# Substitutions in an antibody Fv against a bacterial YdhR family protein

Target, a bacterial YdhR family protein: MAQKLVQINFHYAIPKQQLQAGTDEALALIQQAPGLIWKIWIYNDQDKIAGGIYLFENEDTARAYANGPVVASLKNSPVFSDFNVRLFDIMREQSQATHAYLGGSFPH

Starting Fv, with VH and VL each numbered sequentially: VH: EVKLQESGGGLVQPGGSMKLSCVASGFTFSSHYMSWVRQSPEKGLEWVAEIGTKLQSYATHYAESVKGKFIISRDDSKSRLYLQMNSLRAEDTGIYYCVLLSFFEYNMDYWGQGTSVTVSS VL: DIQLTQSPAFMAASPGEKVTITCSVSSSDISIYVHWYQQKSETSPKPWIYGTSRLASGVPVRFSGSGSGTSYSLTISSMEAEDAATYYCQQLDELPYTFGGGTKLEIK

The predicted pose of the binder on its target:
């Protein structure tokens, strides 16, 4: 099954310190997301845009997250708005050639 | 259900010290910034101090009126928040509330019942 | 620092009257979020209105919040005896977090 990337962006109408507090709250929940390989947490405090780039094991886990309770909680917050949630296929050869870590299953 | 319970208040003489405690339950304490807010008849509600999570190296912030006198701390293994208050003065008299601010999981803040601190000569 | 000024400091209203409590914000560069608390005698403040206009759980629909820029308000469309309380506004947009001075609302 092909890996899938989720990109989420949203506007935050709070100071960066409170955004940080919110991401600390979310960390344990996102660490438990089924099929998540890694997340890059991103923000631009000048434009007040935050979000993440998520690598999932497959499309099913990516869609479940995008439509799941963590994203729903973000959308219900009074201080976040202008959500953009997109799923992407990965150009694997180019990504690996430019040293992207795409993870995968590890022996146990 | 989120529960916050303060303790450790009472009567103290000016110049004295006192340590407040707050026991938390019903949420993942270690994932949340925690605060103290106080209330007095003269000044109303006043934010006192804030402490971040381990991820933020337990960063602290204080109101100017208490900087250098009060020390906020936490013990995540016991789900407890603390406020060490030193060099107390009459203007520090009030009810002290343990406050949880949650923007992500709960989208609201929660307040304890408060503990009364009286500084009188 | 962002300073919040509530008015009036005291008021009384008869059952059925419309009540408006205002919160003026010292900063005018951008809109902030203003939060409202209800406090009754010998109890802790209760969250009442979040993010300027979102009612907290269990708050009667006769309450509303609005505002932008430097002027925010809490409105009760029809006063009831149980609404007698002190109301506080708060900002969480920047440290130090600040509260308004309170409005004590009594029933006539």
């Amino acid at each position: 099954m092909a890996q899938k990337l989720v990109q989420i962006n949203f506007h935050y109408a709070i100071p960066k310190q409170q955004l940080q507090a919110g991401t600390d709250e979310a960390l344990a929940l996102i660490q438990q997301a089924p099929g998540l390989i890694w997340k890059i947490w991103i923000y631009n405090d000048q434009d007040k845009i935050a979000g993440g780039i998520y690598l999932f094991e497959n499309e099913d886990t990516a869609r479940a997250y995008a439509n799941g309770p963590v994203v729903a909680s973000l959308k219900n917050s009074p201080v976040f708005s202008d959500f953009n949630v997109r799923l992407f296929d990965i150009m694997r050869e180019q990504s690996q050639a430019t040293h992207a870590y795409l993870g995968g299953s590890f022996p146990h | 259900e989120v529960k916050l319970q303060e303790s450790g208040g009472g009567l103290v003489q000016p110049g004295g010290s006192m340590k407040l405690s707050c026991v938390a339950s019903g949420f993942t304490f270690s994932s949340h910034y925690m605060s103290w807010v106080r209330q007095s008849p003269e000044k109303g509600l006043e934010w006192v101090a804030e402490i971040g999570t381990k991820l933020q190296s337990y960063a602290t912030h204080y109101a100017e009126s208490v900087k250098g006198k009060f020390i906020i701390s936490r013990d995540d293994s016991k789900s407890r928040l603390y406020l060490q208050m030193n060099s107390l003065r009459a203007e520090d008299t009030g009810i002290y509330y343990c406050v949880l601010l949650s923007f992500f999981e709960y989208n609201m803040d929660y307040w304890g019942q408060g503990t009364s601190v009286t500084v009188s000569s | 620092d962002i300073q919040l000024t509530q008015s009036p400091a005291f008021m009384a209203a008869s059952p059925g009257e419309k009540v408006t409590i205002t919160c003026s914000v010292s900063s005018s560069d951008i809109s902030i979020y203003v939060h409202w608390y209800q406090q009754k005698s010998e109890t802790s403040p209760k969250p009442w209105i979040y993010g300027t206009s979102r009612l907290a759980s269990g708050v009667p629909v006769r309450f509303s919040g609005s505002g932008s820029g430097t002027s925010y308000s809490l409105t009760i469309s029809s006063m009831e005896a149980e609404d007698a309380a002190t109301y506080y506004c708060q900002q969480l947009d920047e440290l130090p977090y600040t509260f308004g001075g309170g409005t004590k609302l009594e029933i006539k």

All structures and outcomes described here come from computation, and none has been checked by experiment.

1. The first round makes VL G51D in CDR-L2, where glycine grazes target Pro78. Predicted affinity decreases, and the starting design is retained. The variant has no reliable pose, but a charged side chain may fit poorly beside the nonpolar proline ring.

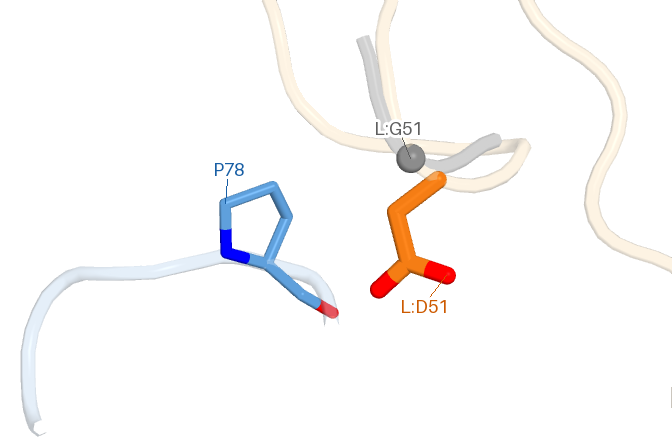
VL G51D near target Pro78, with the old side chain in gray, the new one in orange and the target in blue. In every panel, a dashed line is a polar contact in that particular model; the text counts only contacts that most of the models share.

2. VL D93E lengthens a CDR-L3 aspartate that lightly touches target Ala13, Pro15 and Gln18. Predicted affinity increases, making this the best design so far. The glutamate only brushes Pro15, while VL Arg54 gains a hydrogen bond to the backbone of target Ser77. The glutamate's own contacts do not explain the gain.

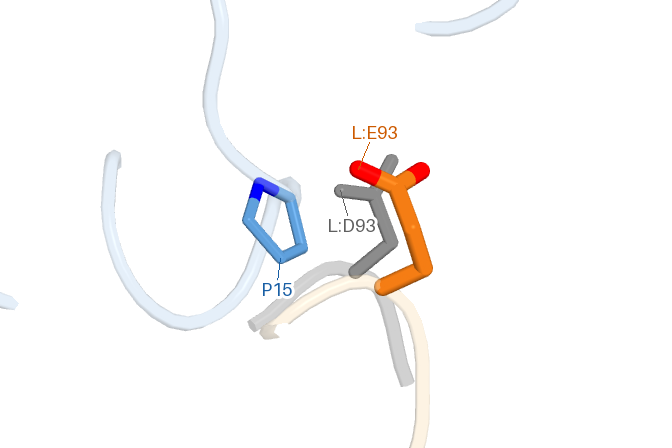
VL D93E beside target Pro15.

3. VH L55H + F104N replaces a CDR-H2 leucine lying against target Asp24 and Leu27, and a CDR-H3 phenylalanine resting on target Glu25, Ala26 and Leu74. Predicted affinity falls sharply, and the pair is discarded. No dependable pose emerges. Both substitutions put polar groups against partly hydrophobic helical surface, so either could be responsible.

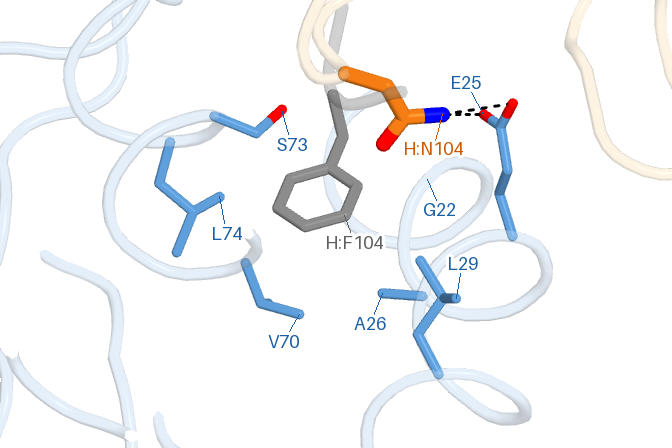
VH F104N with target Glu25, Ala26, Leu29, Val70 and Leu74.

4. In CDR-H3, VH N107Y alters an asparagine packed against target Ser77 and Pro78. The result is a large decrease in predicted affinity, and asparagine stays. The binding mode becomes uncertain; possibly the ring is too bulky for the space beside this target loop.

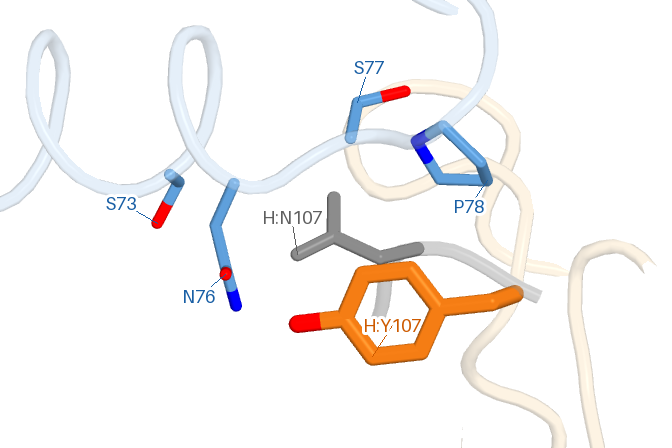
VH N107Y near target Ser73, Asn76, Ser77 and Pro78.

5. Next comes VH F103V + VL Y50S. The CDR-H3 phenylalanine contacts target Ile14, Gln18 and Val79, and the framework tyrosine covers target Pro78 and Val79. Predicted affinity decreases, so neither is adopted. The variant cannot be placed with confidence. Smaller side chains plausibly leave nonpolar surface uncovered, though their effects cannot be separated.

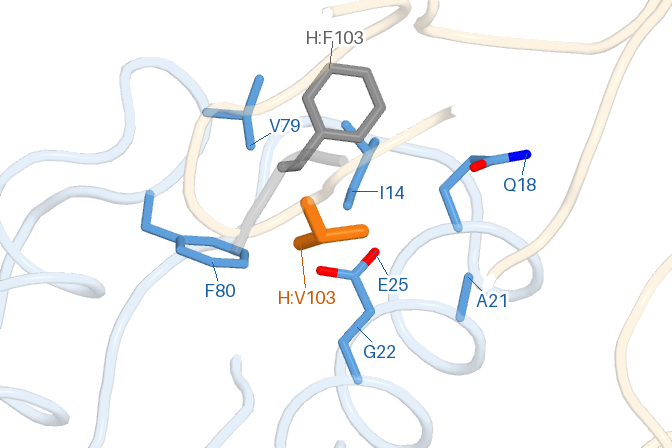
VH F103V with target Ile14, Gln18 and Val79.

6. VH H32Y exchanges a CDR-H1 histidine that leans on target Glu25. The variant has lower predicted affinity and is set aside. With no trustworthy pose, crowding of the glutamate by the larger ring is only a conjecture.

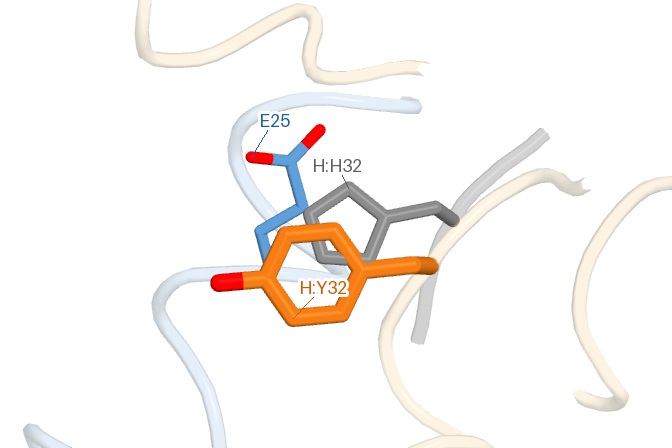
VH H32Y beside target Glu25.

7. This round tests VL Y33F + R54Y. The CDR-L1 tyrosine hydrogen-bonds to target His11 and touches Ala13; the CDR-L2 arginine bonds to the backbone of target Ser77, Pro78 and Phe80. Predicted affinity drops steeply, and both are rejected. The pose is unresolved, but either lost hydroxyl or lost guanidinium bonding could account for the drop.

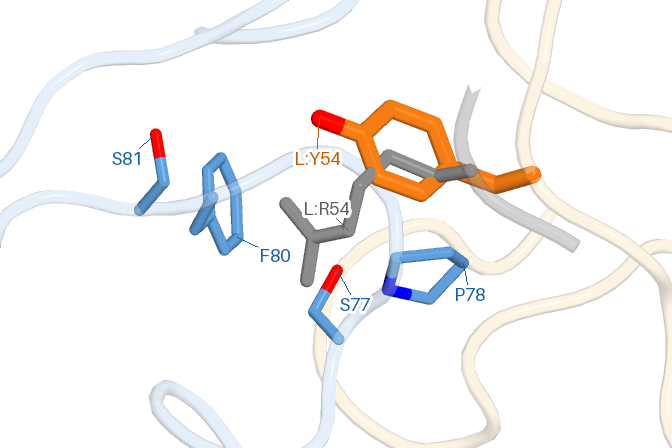
VL R54Y with target Ser77, Pro78, Phe80 and Ser81.

8. VH S102D + VL E93D changes a CDR-H3 serine hydrogen-bonded to target Glu25 and reverts the glutamate that brushes target Pro15. A large decrease in predicted affinity leaves the best design so far unchanged. No convincing pose is found. Aspartate at VH 102 would probably repel target Glu25, but the reversion also undoes the gain of round 2.

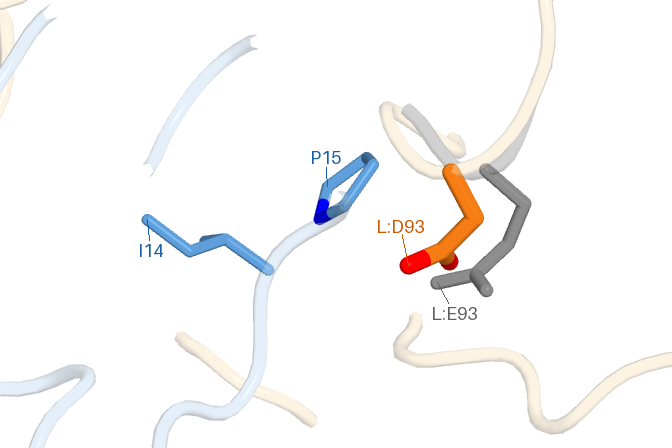
VL E93D near target Ile14 and Pro15.

9. VH S102G + VL L92I alters the same serine, along with a CDR-L3 leucine packed on target Pro15. Predicted affinity is much lower, and the pair is dropped. The complex is again uncertain. Glycine lacks the hydroxyl that bonds to target Glu25, and isoleucine branches nearer the backbone; either might disturb the fit.

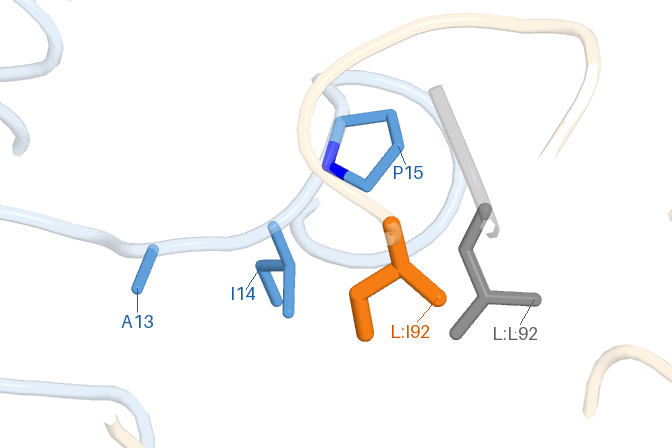
VL L92I with target Ala13, Ile14 and Pro15.

10. VH Q56R + F103R replaces a CDR-H2 glutamine resting on target Gln20 and the phenylalanine that contacts target Ile14, Gln18 and Val79. Predicted affinity increases greatly, and this becomes the best design so far. VH Arg56 keeps the Gln20 contact and forms a salt bridge with target Asp24. VH Arg103 hydrogen-bonds to target Gln18, packs on Ala21 and makes a backbone-mediated bond with Glu25. VH Tyr33 also gains bonds to target Asp24 and Glu25, while VH Thr53 and Ser102 lose theirs. Positive charge probably suits this acidic helix, although neither substitution can be credited alone.

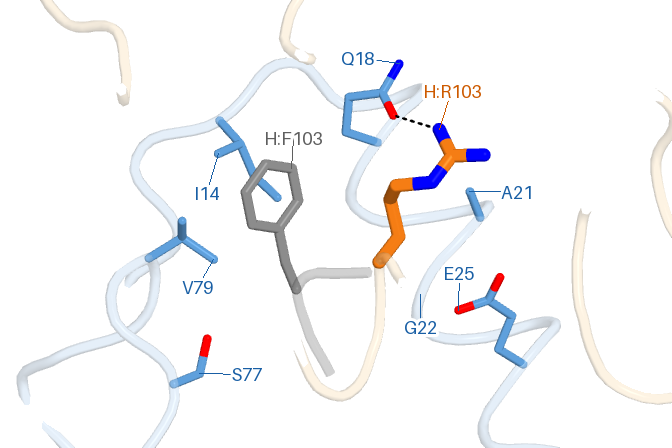
VH F103R with target Ile14, Gln18, Ala21, Glu25 and Val79.

11. VH Y33W enlarges the CDR-H1 tyrosine that packs on target Ala21 and Asp24 and bonds with Asp24 and Glu25. Predicted affinity decreases, so tyrosine is kept. Tryptophan preserves the Ala21 contact and the Asp24 bond, but loses the Asp24 packing and the backbone-mediated bond with Glu25. VH Phe104 also leaves target Leu29, suggesting that the larger ring shifts the fit along the helix.

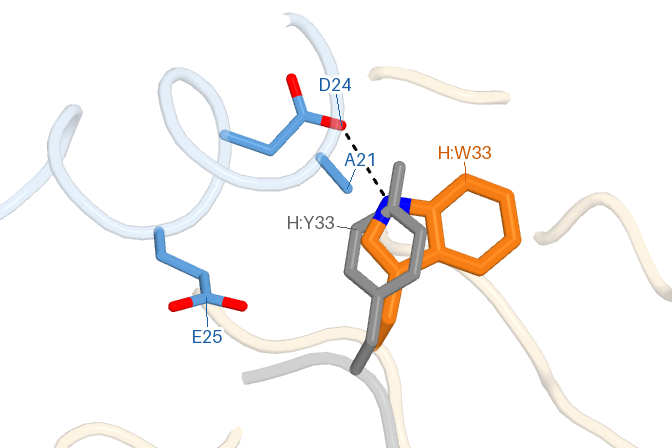
VH Y33W with target Ala21, Asp24 and Glu25.

12. In CDR-L3, VL Y97W replaces a tyrosine that both packs against and hydrogen-bonds to target Gln18. Predicted affinity falls substantially, and the substitution is discarded. Tryptophan keeps the packing but loses the bond. VL Glu93 also loses its backbone bond to that glutamine, and VH Phe104 parts from target Gly22 and Ser73. New contacts elsewhere apparently cannot replace a well-placed hydroxyl.

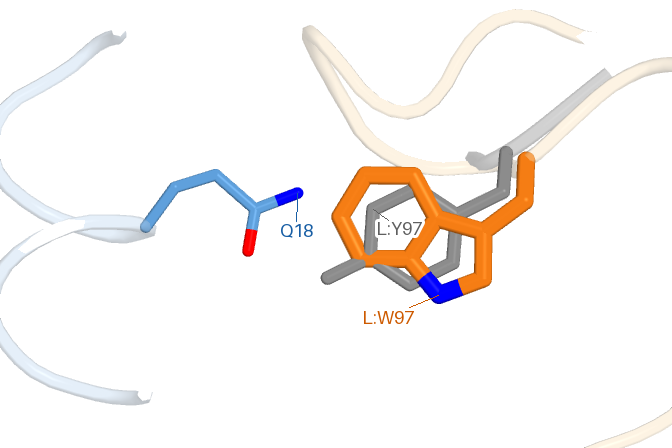
VL Y97W beside target Gln18.

13. VL Y33F is now made alone. Here the tyrosine packs on target Ala13, Ile14, Pro78 and Val79 and bonds to the Pro78 backbone. Predicted affinity rises, giving a new best design so far. Phenylalanine retains all the packing without the bond, so this nonpolar patch seems to prefer a plain ring. That casts suspicion on VL R54Y in round 7, although the background and contacts were different then.

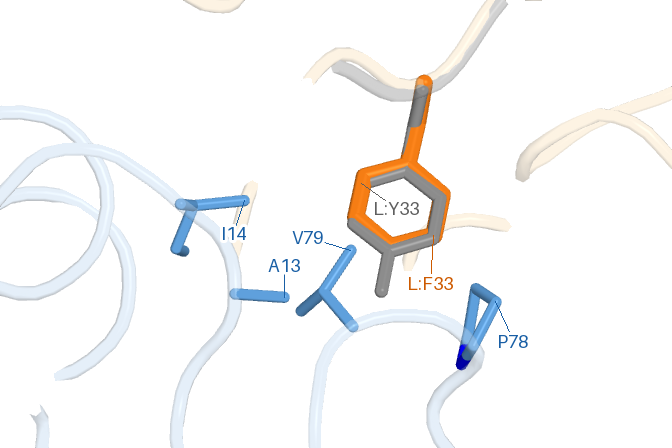
VL Y33F with target Ala13, Ile14, Pro78 and Val79.

14. VH S31M lengthens a CDR-H1 serine that only skims target Asp24, Glu25 and Ala28. Predicted affinity decreases, and serine remains. Methionine packs on Ala28, so the contacts offer no clear reason for the loss.

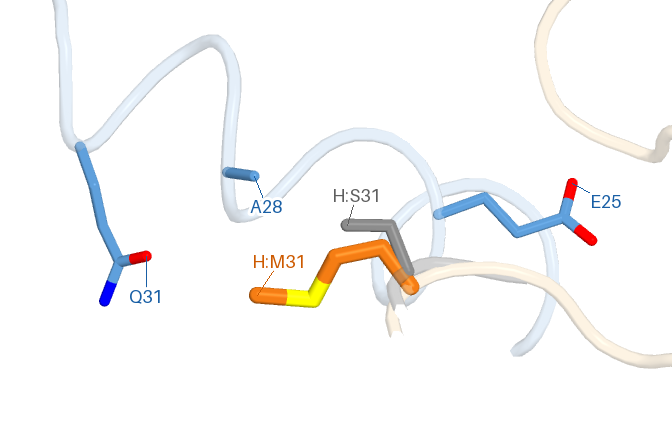
VH S31M near target Glu25, Ala28 and Gln31.

15. VH R56K exchanges the arginine that lies against target Gln20 and Asp24 and pairs with the latter's charge. A large decrease in predicted affinity follows, and arginine is retained. Lysine keeps the salt bridge but loses Gln20, and VH Phe104 loses target Gly22. Charge alone seems insufficient; arginine's reach and flat guanidinium group probably matter too.

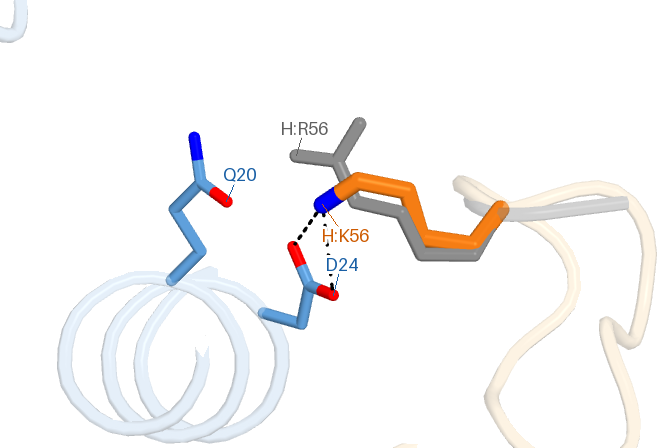
VH R56K with target Gln20 and Asp24.

16. VH Y33G removes the side chain that engages target Ala21 and Asp24, at a residue also bonded to Glu25. Predicted affinity decreases markedly, and the substitution is rejected. Glycine makes no lasting target contact, and VL Tyr97 loses its packing on target Gln18. Together with round 11, this suggests that the site needs tyrosine's particular size and hydrogen bonding.

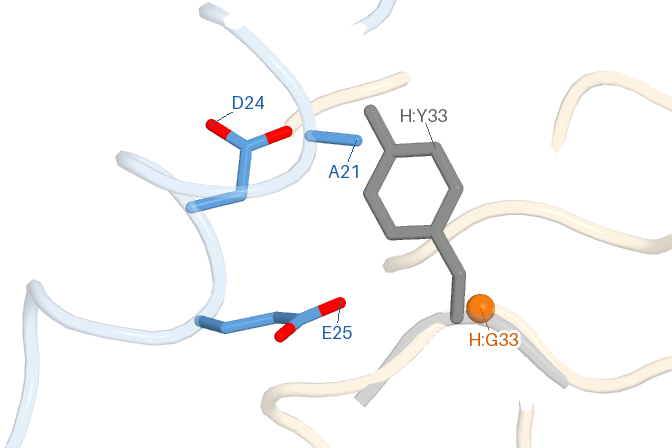
VH Y33G with target Ala21, Asp24 and Glu25.

The best design overall carries VH Q56R + F103R and VL Y33F + D93E. Its modelled interface is well defined, and its predicted affinity is far above that of the starting design.

Final sequence: VH: EVKLQESGGGLVQPGGSMKLSCVASGFTFSSHYMSWVRQSPEKGLEWVAEIGTKLRSYATHYAESVKGKFIISRDDSKSRLYLQMNSLRAEDTGIYYCVLLSRFEYNMDYWGQGTSVTVSS VL: DIQLTQSPAFMAASPGEKVTITCSVSSSDISIFVHWYQQKSETSPKPWIYGTSRLASGVPVRFSGSGSGTSYSLTISSMEAEDAATYYCQQLEELPYTFGGGTKLEIK

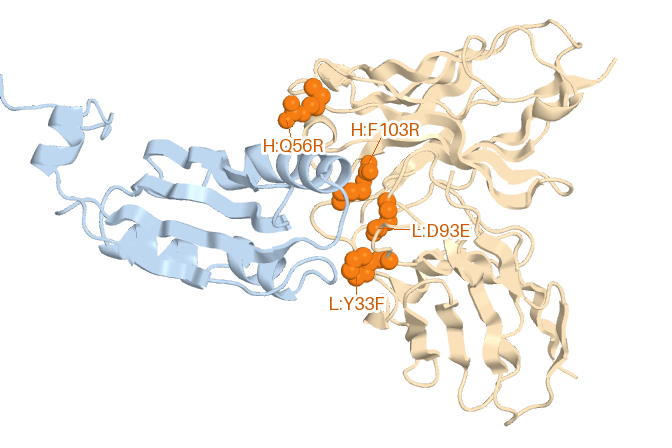
The final complex, with the target in pale blue, the binder in pale orange and side chains that differ from the start as orange spheres.

Along the target helix bearing Gln18, Asp24 and Glu25, the predictions favor precisely placed polar groups: arginine at VH 56, tyrosine at VH 33 and VL 97, and, on the evidence of paired substitutions only, arginine at VH 103 and serine at VH 102. Nonpolar surface appears to suit aromatic rings, with VL Phe33 on target Ala13, Ile14, Pro78 and Val79, and VH Phe104 on target Ala26, Leu29 and Leu74. VL Arg54 reaches the backbone of the loop around target Pro78, and glutamate is preferred to aspartate at VL 93.

The predictions disfavor tryptophan in place of the tyrosines at VH 33 and VL 97, glycine at VH 33, lysine at VH 56, aspartate at VL 51, and extra bulk at VH 31, 32 and 107. More tentatively, they argue against acidic groups facing target Glu25 and small or polar replacements over the hydrophobic patches.